# A nanobody against epoxyqueuosine reductase

The target was epoxyqueuosine reductase from Chloroflexota, possibly a single domain of it.

Target sequence: MKRAKRGGYLRNVAVALGNSGEPAAVRVLQGALESDPEPLVRGHSAWALGKLGTAESRRALDSALYKEKDPQVLAEIQSAFKIR

Starting nanobody, numbered sequentially: QVQLQESGGGLVAAGGSLRLSCAASGNTFRLIAMGWYRQAPGKERELVASISGSGITIYADSVKGRFTISRDNAKNTVYLAMASLKPEDTAVYYCAAIDGDGDAYSVRQEAAYNYWGQGTQVTVSS

Modelled complex:
């Protein structure tokens, strides 16, 4: 997925969860990062968590870093730490 | 740009305890995990324990229940508390860290660790 689409992904997640607040967005993204069968979706979720930048987002990224095995998703998780 | 310095190694009797320390200095903001590897004579270097920035830990099966990895964020220091030591724990122990800019490997793979200390000898006598 291209960099321009990551901004759209985060915006779309934020809009869809805008009335729920930041904690709900983190829980949805964490669920996708942990469980979605598509590496691209897990990768997008990692990037979005990096942009949100909360302590809860960091914990989700740390957990995924220690569980994930897909190289593309691992690259996205590592990149997400740089955003912070 | 990151330097890792181990301390706390030495000679200890079987059943004894030892605490290793690893102080990180330099541009430590980029580090996303730190851990300990060890290499016994004639063996490949193996992961002992790793800890993430937020405190998530993993351990090699051979040390679970005996070793504890911990960190002090204020000091950028990681510790390895070793208890119930056995002669087979004899090795050079290396501190290692993962840079967020490194290649994307599992934290269980040695290749993920971009920075390494010089190593500290732990010798467990029977």

All structures and changes in binding described here were predicted by computer, not measured in the lab.

## The loops around target Asp62 and Tyr66

Trial 1 introduced Ile32Trp + Val107Tyr into the starting nanobody, the initial working design. In CDR1, Ile32 had packed against target Leu65 and Phe81; in CDR3, Val107 had met target Leu65 and Tyr66. With both mutations installed, the nanobody was predicted to be an inferior binder. It could not be placed reliably on the target, perhaps because the larger rings crowded the surface around target Leu65.

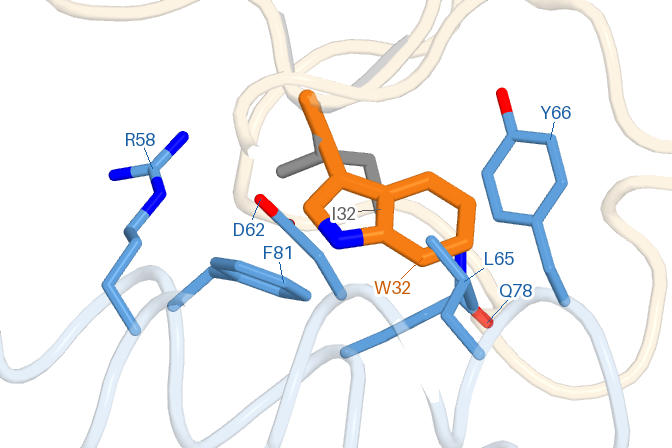
Ile32Trp overlaid on the earlier pose near target Leu65 and Phe81, with the old side chain gray, the new one orange and target residues blue. Each close-up shows one of several predicted models, with close polar atoms joined by dashes; only those that persist from model to model count as bonds in the text.

Trial 2 tested Ile56Asn + Ile98Gln. Ile56 in CDR2 had rested on target Asp62, Ser63 and Tyr66, while Ile98 in CDR3 only grazed target Gln78. The pair was a likely setback for binding. No dependable pose emerged, so the effects of the two polar amides could not be traced.

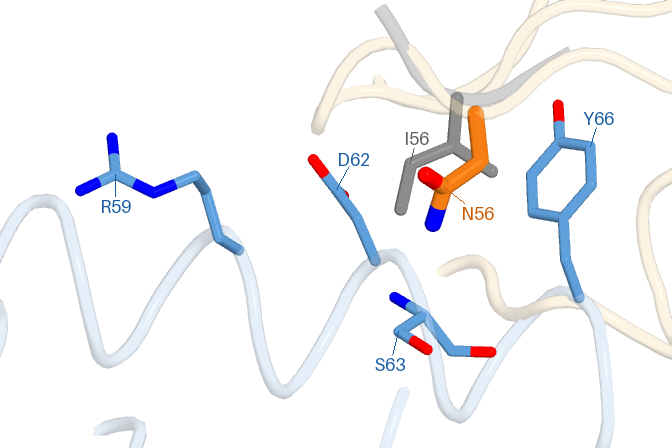
Ile56Asn overlaid on the earlier pose beside target Asp62, Ser63 and Tyr66.

Trial 3 made Ser54Gly in CDR2, where the serine had hydrogen-bonded to target Asp62 through both backbone and side chain. The target was predicted to be bound about as well as by the working design, which was retained. The pose was uncertain, but the result suggested that the hydroxyl was dispensable at this stage.

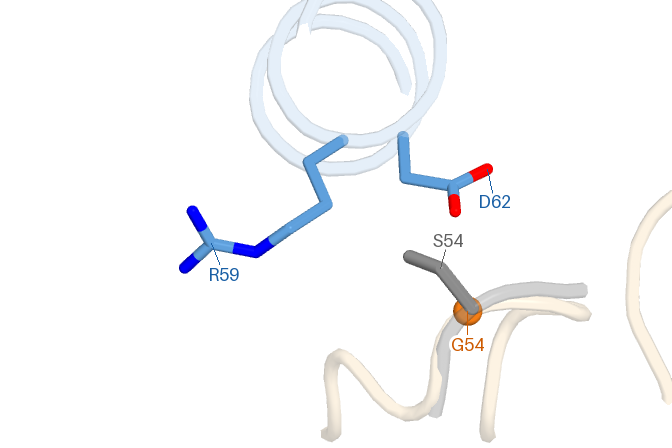
Ser54Gly near target Arg59 and Asp62.

Trial 4 combined Ile98Thr + Asp103Ala, at CDR3 positions that had only brushed target Gln78. In a word, the prediction was worse. The binding mode was unresolved, and such faint original contacts did not explain the decline.

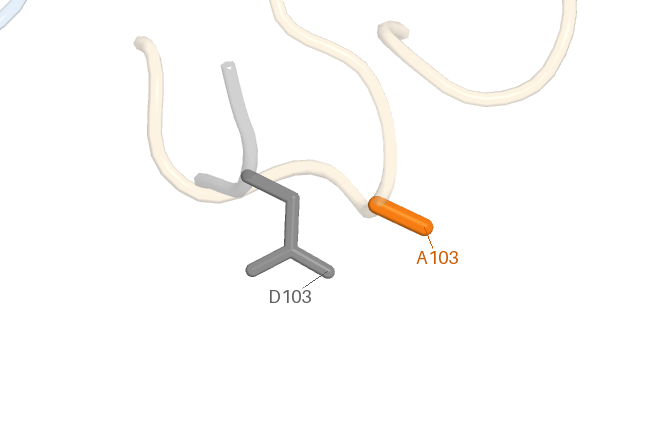
Asp103Ala overlaid on the earlier pose, with no target residue close enough to draw.

Trial 5 tried Ser54Val, again replacing the serine bonded to target Asp62. This variant was expected to associate less readily than the working design. Its placement was unreliable. Since glycine had been tolerated, valine's branched bulk seemed a likelier cause than the missing hydroxyl.

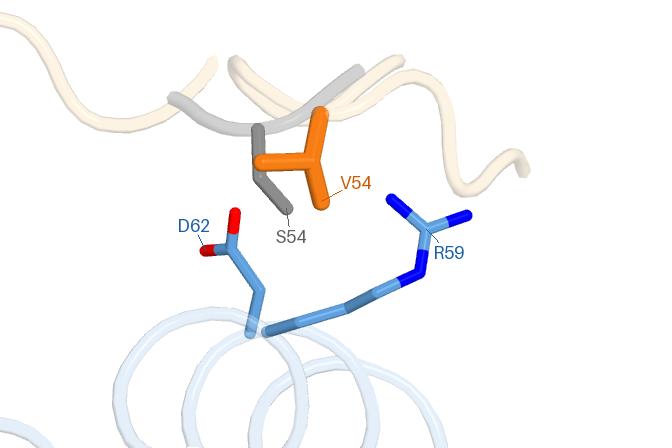
Ser54Val near target Arg59 and Asp62.

Trial 6 made Ile51Leu in CDR2, at a residue whose backbone had hydrogen-bonded to target Tyr66. With leucine introduced, the modelled complex was weaker. No clear pose was found. Leucine offers the same backbone groups, so its different branching may have disturbed the loop indirectly.

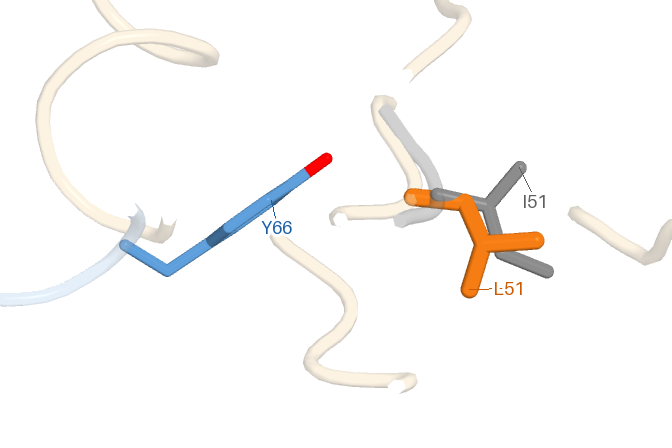
Ile51Leu overlaid on the earlier pose beside target Tyr66.

## CDR2 and CDR3 across the target's helices

Trial 7 paired Ser52Gly + Gly100Val. Ser52 in CDR2 had packed against and hydrogen-bonded to target Asp62 and Tyr66, whereas Gly100 in CDR3 scarcely reached target Gln78 and Lys82. The variant was predicted to be a far superior binder and became the working design.

Gly52 kept the backbone bond to target Tyr66, while binder Gly53 gained one to target Asp62 and Ser54 now packed against that aspartate. Val100 formed a backbone hydrogen bond to target Gln78 and packed on target Phe81 and Lys82, as binder Asp101 lost its packing on that lysine. Glycine may have let CDR2 settle closer while valine covered nonpolar surface, but their contributions could not be separated.

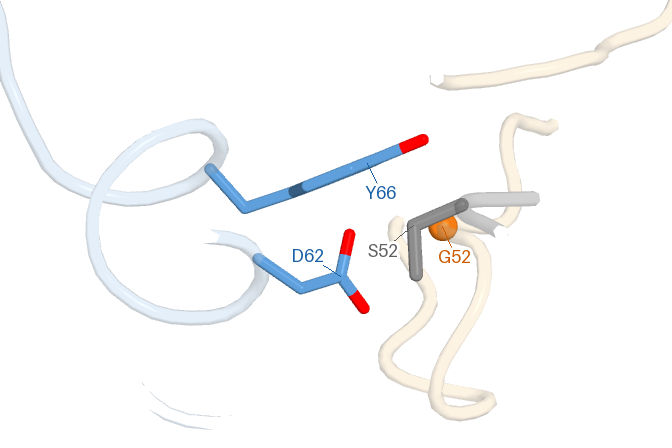
Ser52Gly beside target Asp62 and Tyr66.

Trial 8 introduced Phe29Tyr + Ser106Val. Phe29 in CDR1 had no persistent target contact in the working design, and Ser106 in CDR3 only skimmed target Leu74. The pair was likely a major setback for binding. The pose was undetermined, and the sparse original contacts offered no explanation.

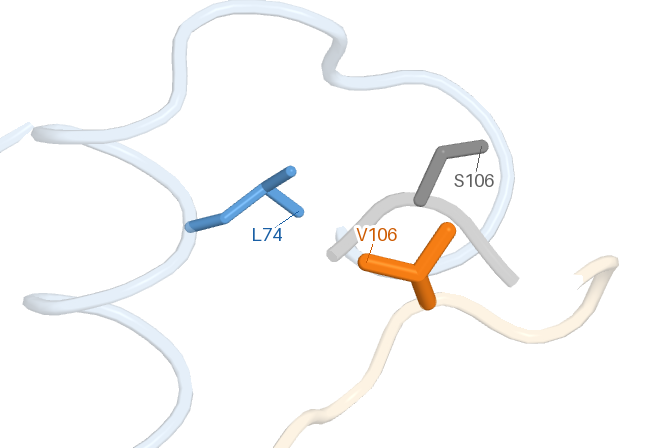
Ser106Val near target Leu74.

Trial 9 tested Ser54Leu. The serine now packed on target Arg59 and Asp62 and still made both bonds to the aspartate. Following this mutation, the target was predicted to be bound far worse than by the working design. No trustworthy pose resulted. Leucine cannot supply the hydroxyl's bond, which may have mattered in this version of the loop.

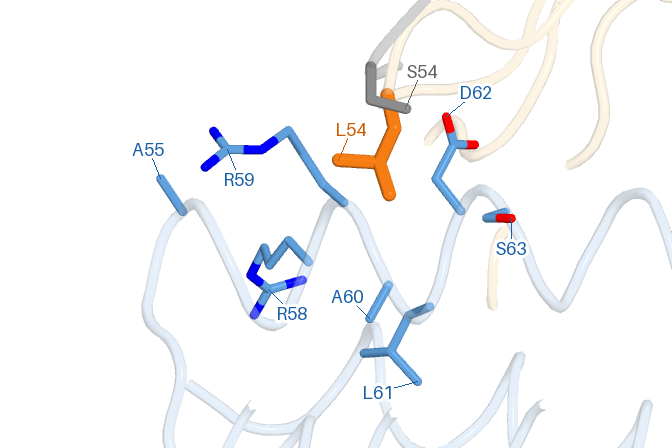
Ser54Leu overlaid on the earlier pose near target Arg58, Arg59 and Asp62.

Trial 10 combined Ser54Asp + Tyr105Ile, replacing the same serine and a CDR3 tyrosine that lightly touched target Leu74 and Gln78. The computed verdict, in a word, was worse. Asp54 preserved the packing and backbone bond, but lost the side-chain bond and put a negative charge beside target Asp62. Ile105 remained peripheral. Repulsion was a plausible cause, although the tyrosine's removal could also have contributed.

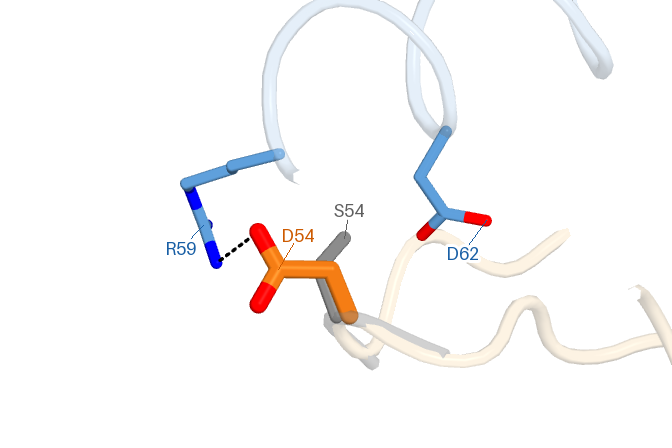
Ser54Asp beside target Arg59 and Asp62.

Trial 11 made Gly53Leu + Ala104Pro. Gly53 in CDR2 had offered a backbone bond to target Asp62, and Ala104 in CDR3 had packed on target Leu74 and Ala75. The variant was predicted to associate more readily, and both mutations entered the working design.

Leu53 kept the backbone bond and reached target Phe81, while Pro104 extended alanine's contacts to target Pro71. Added nonpolar packing probably helped, and proline may also have stiffened CDR3, though neither mutation was tested alone.

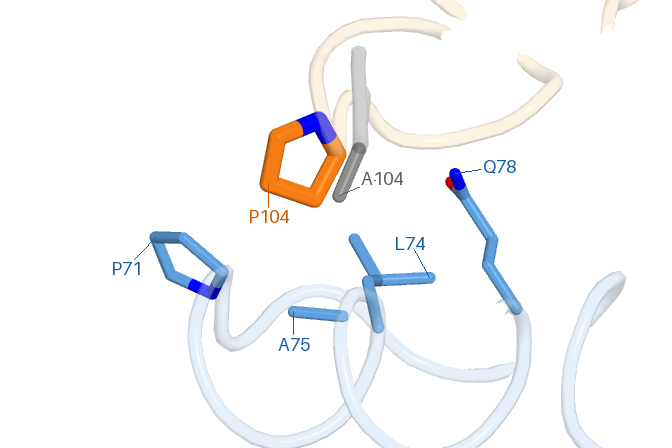
Ala104Pro among target Pro71, Leu74, Ala75 and Gln78.

## Binder positions facing target Phe81 and Asp62

Trial 12 tried Ile32Val + Ser54Ala. Ile32 had been packing on target Leu65, Gln78 and Phe81, and Ser54 had retained its contacts with target Arg59 and Asp62. With these mutations introduced, the modelled complex was much weaker. The nanobody had no reliable placement. Removing a methyl group from the nonpolar patch, a hydroxyl from beside the aspartate, or both could have been responsible.

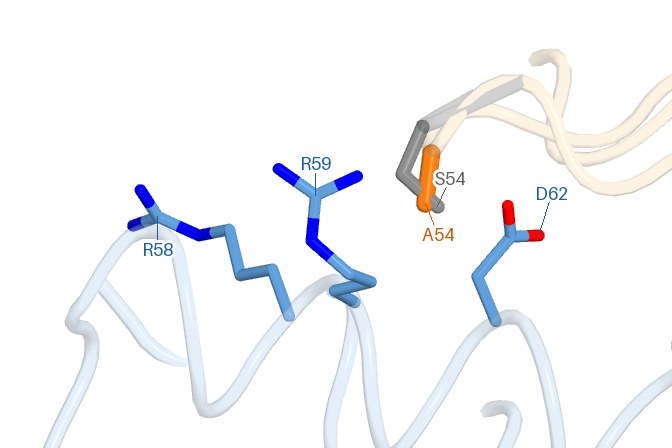
Ser54Ala overlaid on the earlier pose near target Arg59 and Asp62.

Trial 13 paired Ile32Tyr + Val100Asp. Ile32 had the same contacts, while Val100 had packed on target Lys82 and bonded to target Gln78 through its backbone. The result was predicted to be a far inferior binder. Its pose was unresolved. Tyrosine may have fitted poorly in isoleucine's place, and aspartate, despite the nearby lysine, may have been a poor substitute for nonpolar packing.

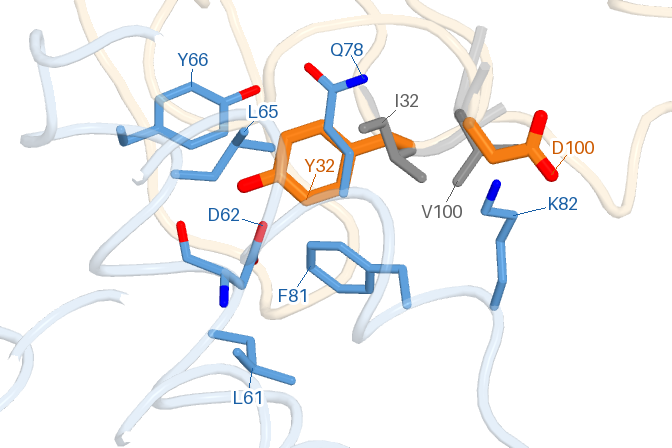
Ile32Tyr + Val100Asp overlaid on the earlier pose near target Leu65, Gln78, Phe81 and Lys82.

Trial 14 made Ser54Asn, once more changing the serine against target Arg59 and Asp62. This was likely a severe setback for binding. No convincing pose was obtained. Asparagine can donate hydrogen bonds, so this version of the loop apparently depended on serine's size or geometry as well as its polarity.

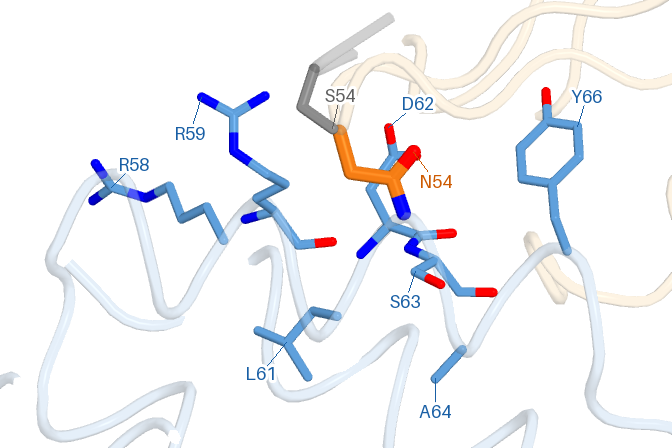
Ser54Asn overlaid on the earlier pose near target Arg59, Asp62 and Ser63.

Trial 15 tested Ile56Ser, replacing the side chain that lay across target Asp62, Ser63 and Tyr66. The target was predicted to be bound better than before, and the mutation joined the working design.

Ser56 hydrogen-bonded to target Asp62 through both backbone and side chain, bonded to the backbone of target Ser63, and still packed on target Asp62 and Tyr66. Binder Gly55 gained a backbone bond to the aspartate, while Ser54 lost its side-chain bond. A small hydroxyl donor seemed to suit this polar spot better than isoleucine or, tentatively, the longer asparagine of trial 2.

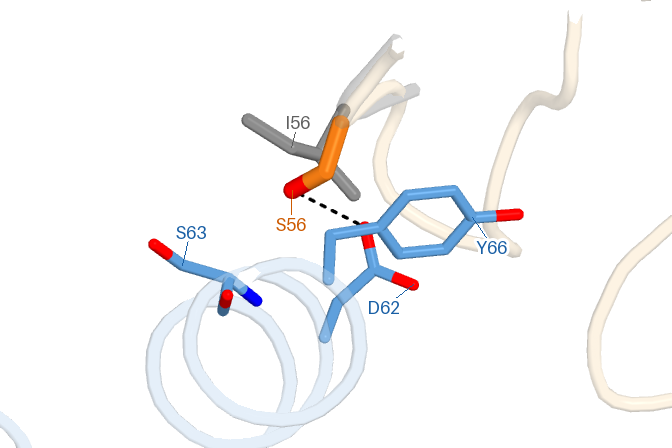
Ile56Ser beside target Asp62, Ser63 and Tyr66.

Trial 16 combined Phe29Asp + Ser54Leu. Phe29 had no lasting target contact, and Ser54 now had only its backbone bond to target Asp62 and packing on target Arg59 and Asp62. In a word, the prediction was neutral, and the working design stood.

Asp29 made no stable contact and Leu54 preserved the serine's interactions, although binder Ile32 lost its packing on target Gln78, as did Leu53 on target Phe81. The contrast with trial 9 suggested that Ser56 had taken over the hydroxyl's role, freeing position 54, though other mutations also distinguished the two variants.

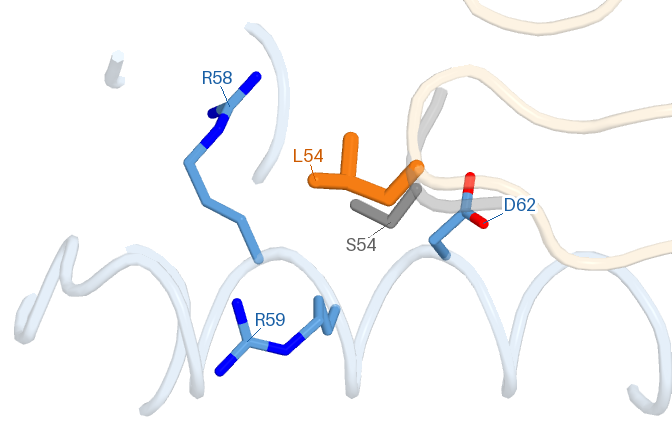
Ser54Leu near target Arg58, Arg59 and Asp62.

## CDR3 and the surface near target Leu74

Trial 17 made Asn114Asp, at a CDR3 position without sustained target contact. The variant was expected to associate about as readily as the working design and was not adopted. Asp114 also stayed clear of the target, which probably left its charge with little influence.

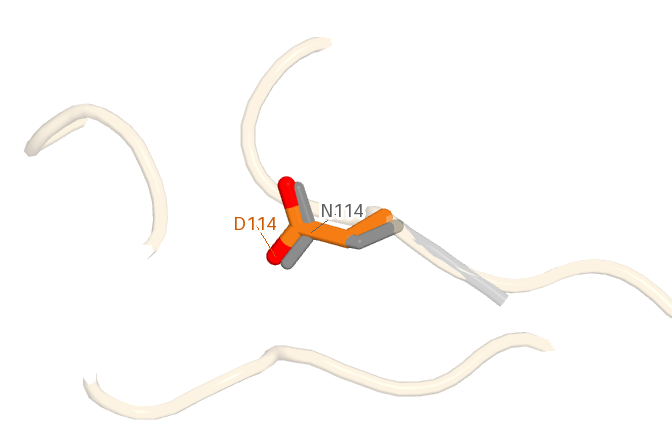
Asn114Asp, with no target residue close enough to draw.

Trial 18 introduced Ser106Phe, where the serine had just grazed target Glu68 and Leu74. With phenylalanine present, the modelled complex was far weaker. No credible pose emerged. Together with the valine in trial 8, this suggested that the position needed a small or polar residue, perhaps to preserve the loop's shape.

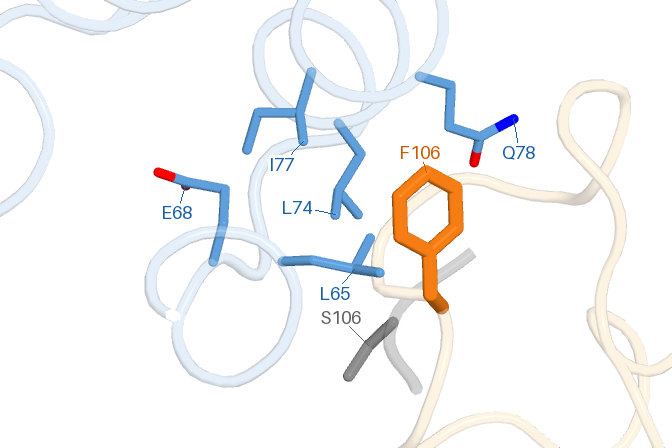
Ser106Phe overlaid on the earlier pose near target Leu65, Glu68 and Leu74.

Trial 19 paired Leu53Lys + Tyr105Phe. Leu53 had packed on target Phe81 and made a backbone bond to target Asp62, while Tyr105 only brushed target Leu74 and Gln78. The variant was predicted to be an inferior binder and was set aside.

Phe105 packed on target Leu65, Ile77, Gln78 and Phe81, but Lys53 kept only a glancing contact with target Asp62. Binder Ile32 lost target Leu65 and Gln78, and Gly55 lost its bond to the aspartate. Binder Arg108 bonded to the backbone of target Tyr66 but pressed against the like-charged target Lys69. The new contacts apparently did not repay the disruption of established ones.

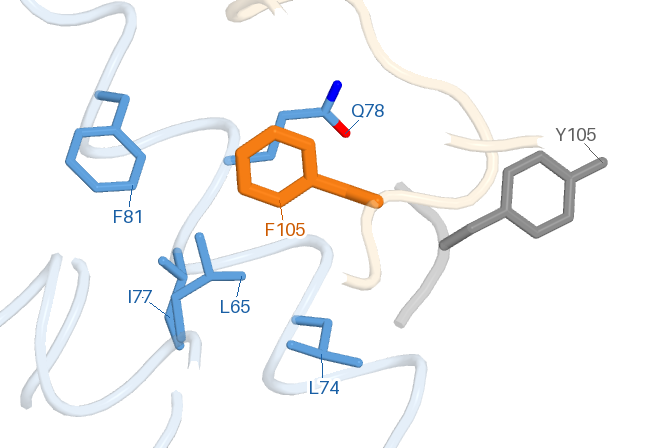
Tyr105Phe near target Leu65, Ile77, Gln78 and Phe81, with the earlier binder overlaid on the new pose.

## What the target wants from a binder

The best design came from trial 15 and carried Ser52Gly + Gly53Leu + Ile56Ser + Gly100Val + Ala104Pro. It had a confidently modelled interface and was predicted to bind far better than the starting nanobody.

Final sequence: QVQLQESGGGLVAAGGSLRLSCAASGNTFRLIAMGWYRQAPGKERELVASIGLSGSTIYADSVKGRFTISRDNAKNTVYLAMASLKPEDTAVYYCAAIDVDGDPYSVRQEAAYNYWGQGTQVTVSS

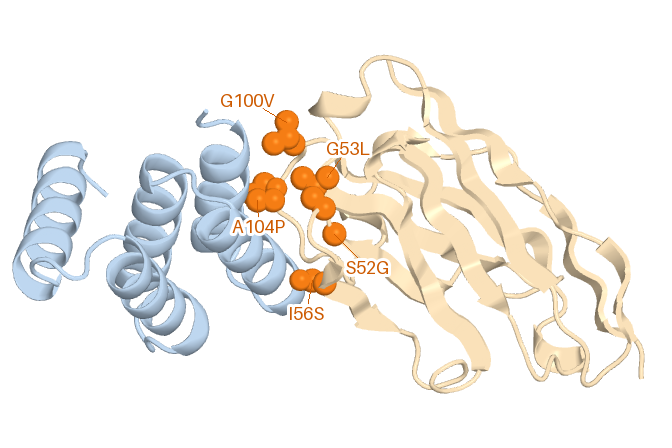
The final complex, with the target pale blue, the binder pale orange and side chains that differ from the start shown as orange spheres.

The predictions favored surrounding target Asp62 with hydrogen bonds from the backbone of binder residues 53 to 56 and from a small hydroxyl side chain, serine at 56. Target Tyr66 was held by packing from binder Ala33, Ser50, Ser56, Ile58 and Val107, and by hydrogen bonds from Ser50 and the backbones of Ile51 and Gly52.

Elsewhere they favored moderately sized nonpolar side chains: binder Ile32 and Val107 on target Leu65, Ile32 and Leu53 on target Phe81, Val100 on target Lys82, and Pro104 on target Pro71, Leu74 and Ala75. Binder Asp101 added a salt bridge to target Lys82, and the backbones of Val100 and Gly102 bonded to target Gln78.

The predictions disfavored leucine at binder position 51, bulky nonpolar residues at 106, and replacing Ser54 while it supplied the hydroxyl bond to target Asp62, with glycine in the starting design the sole exception. On the less certain evidence of paired mutations, they also argued against aromatic rings at 32 or 107 and charged side chains at 53, 54 or 100.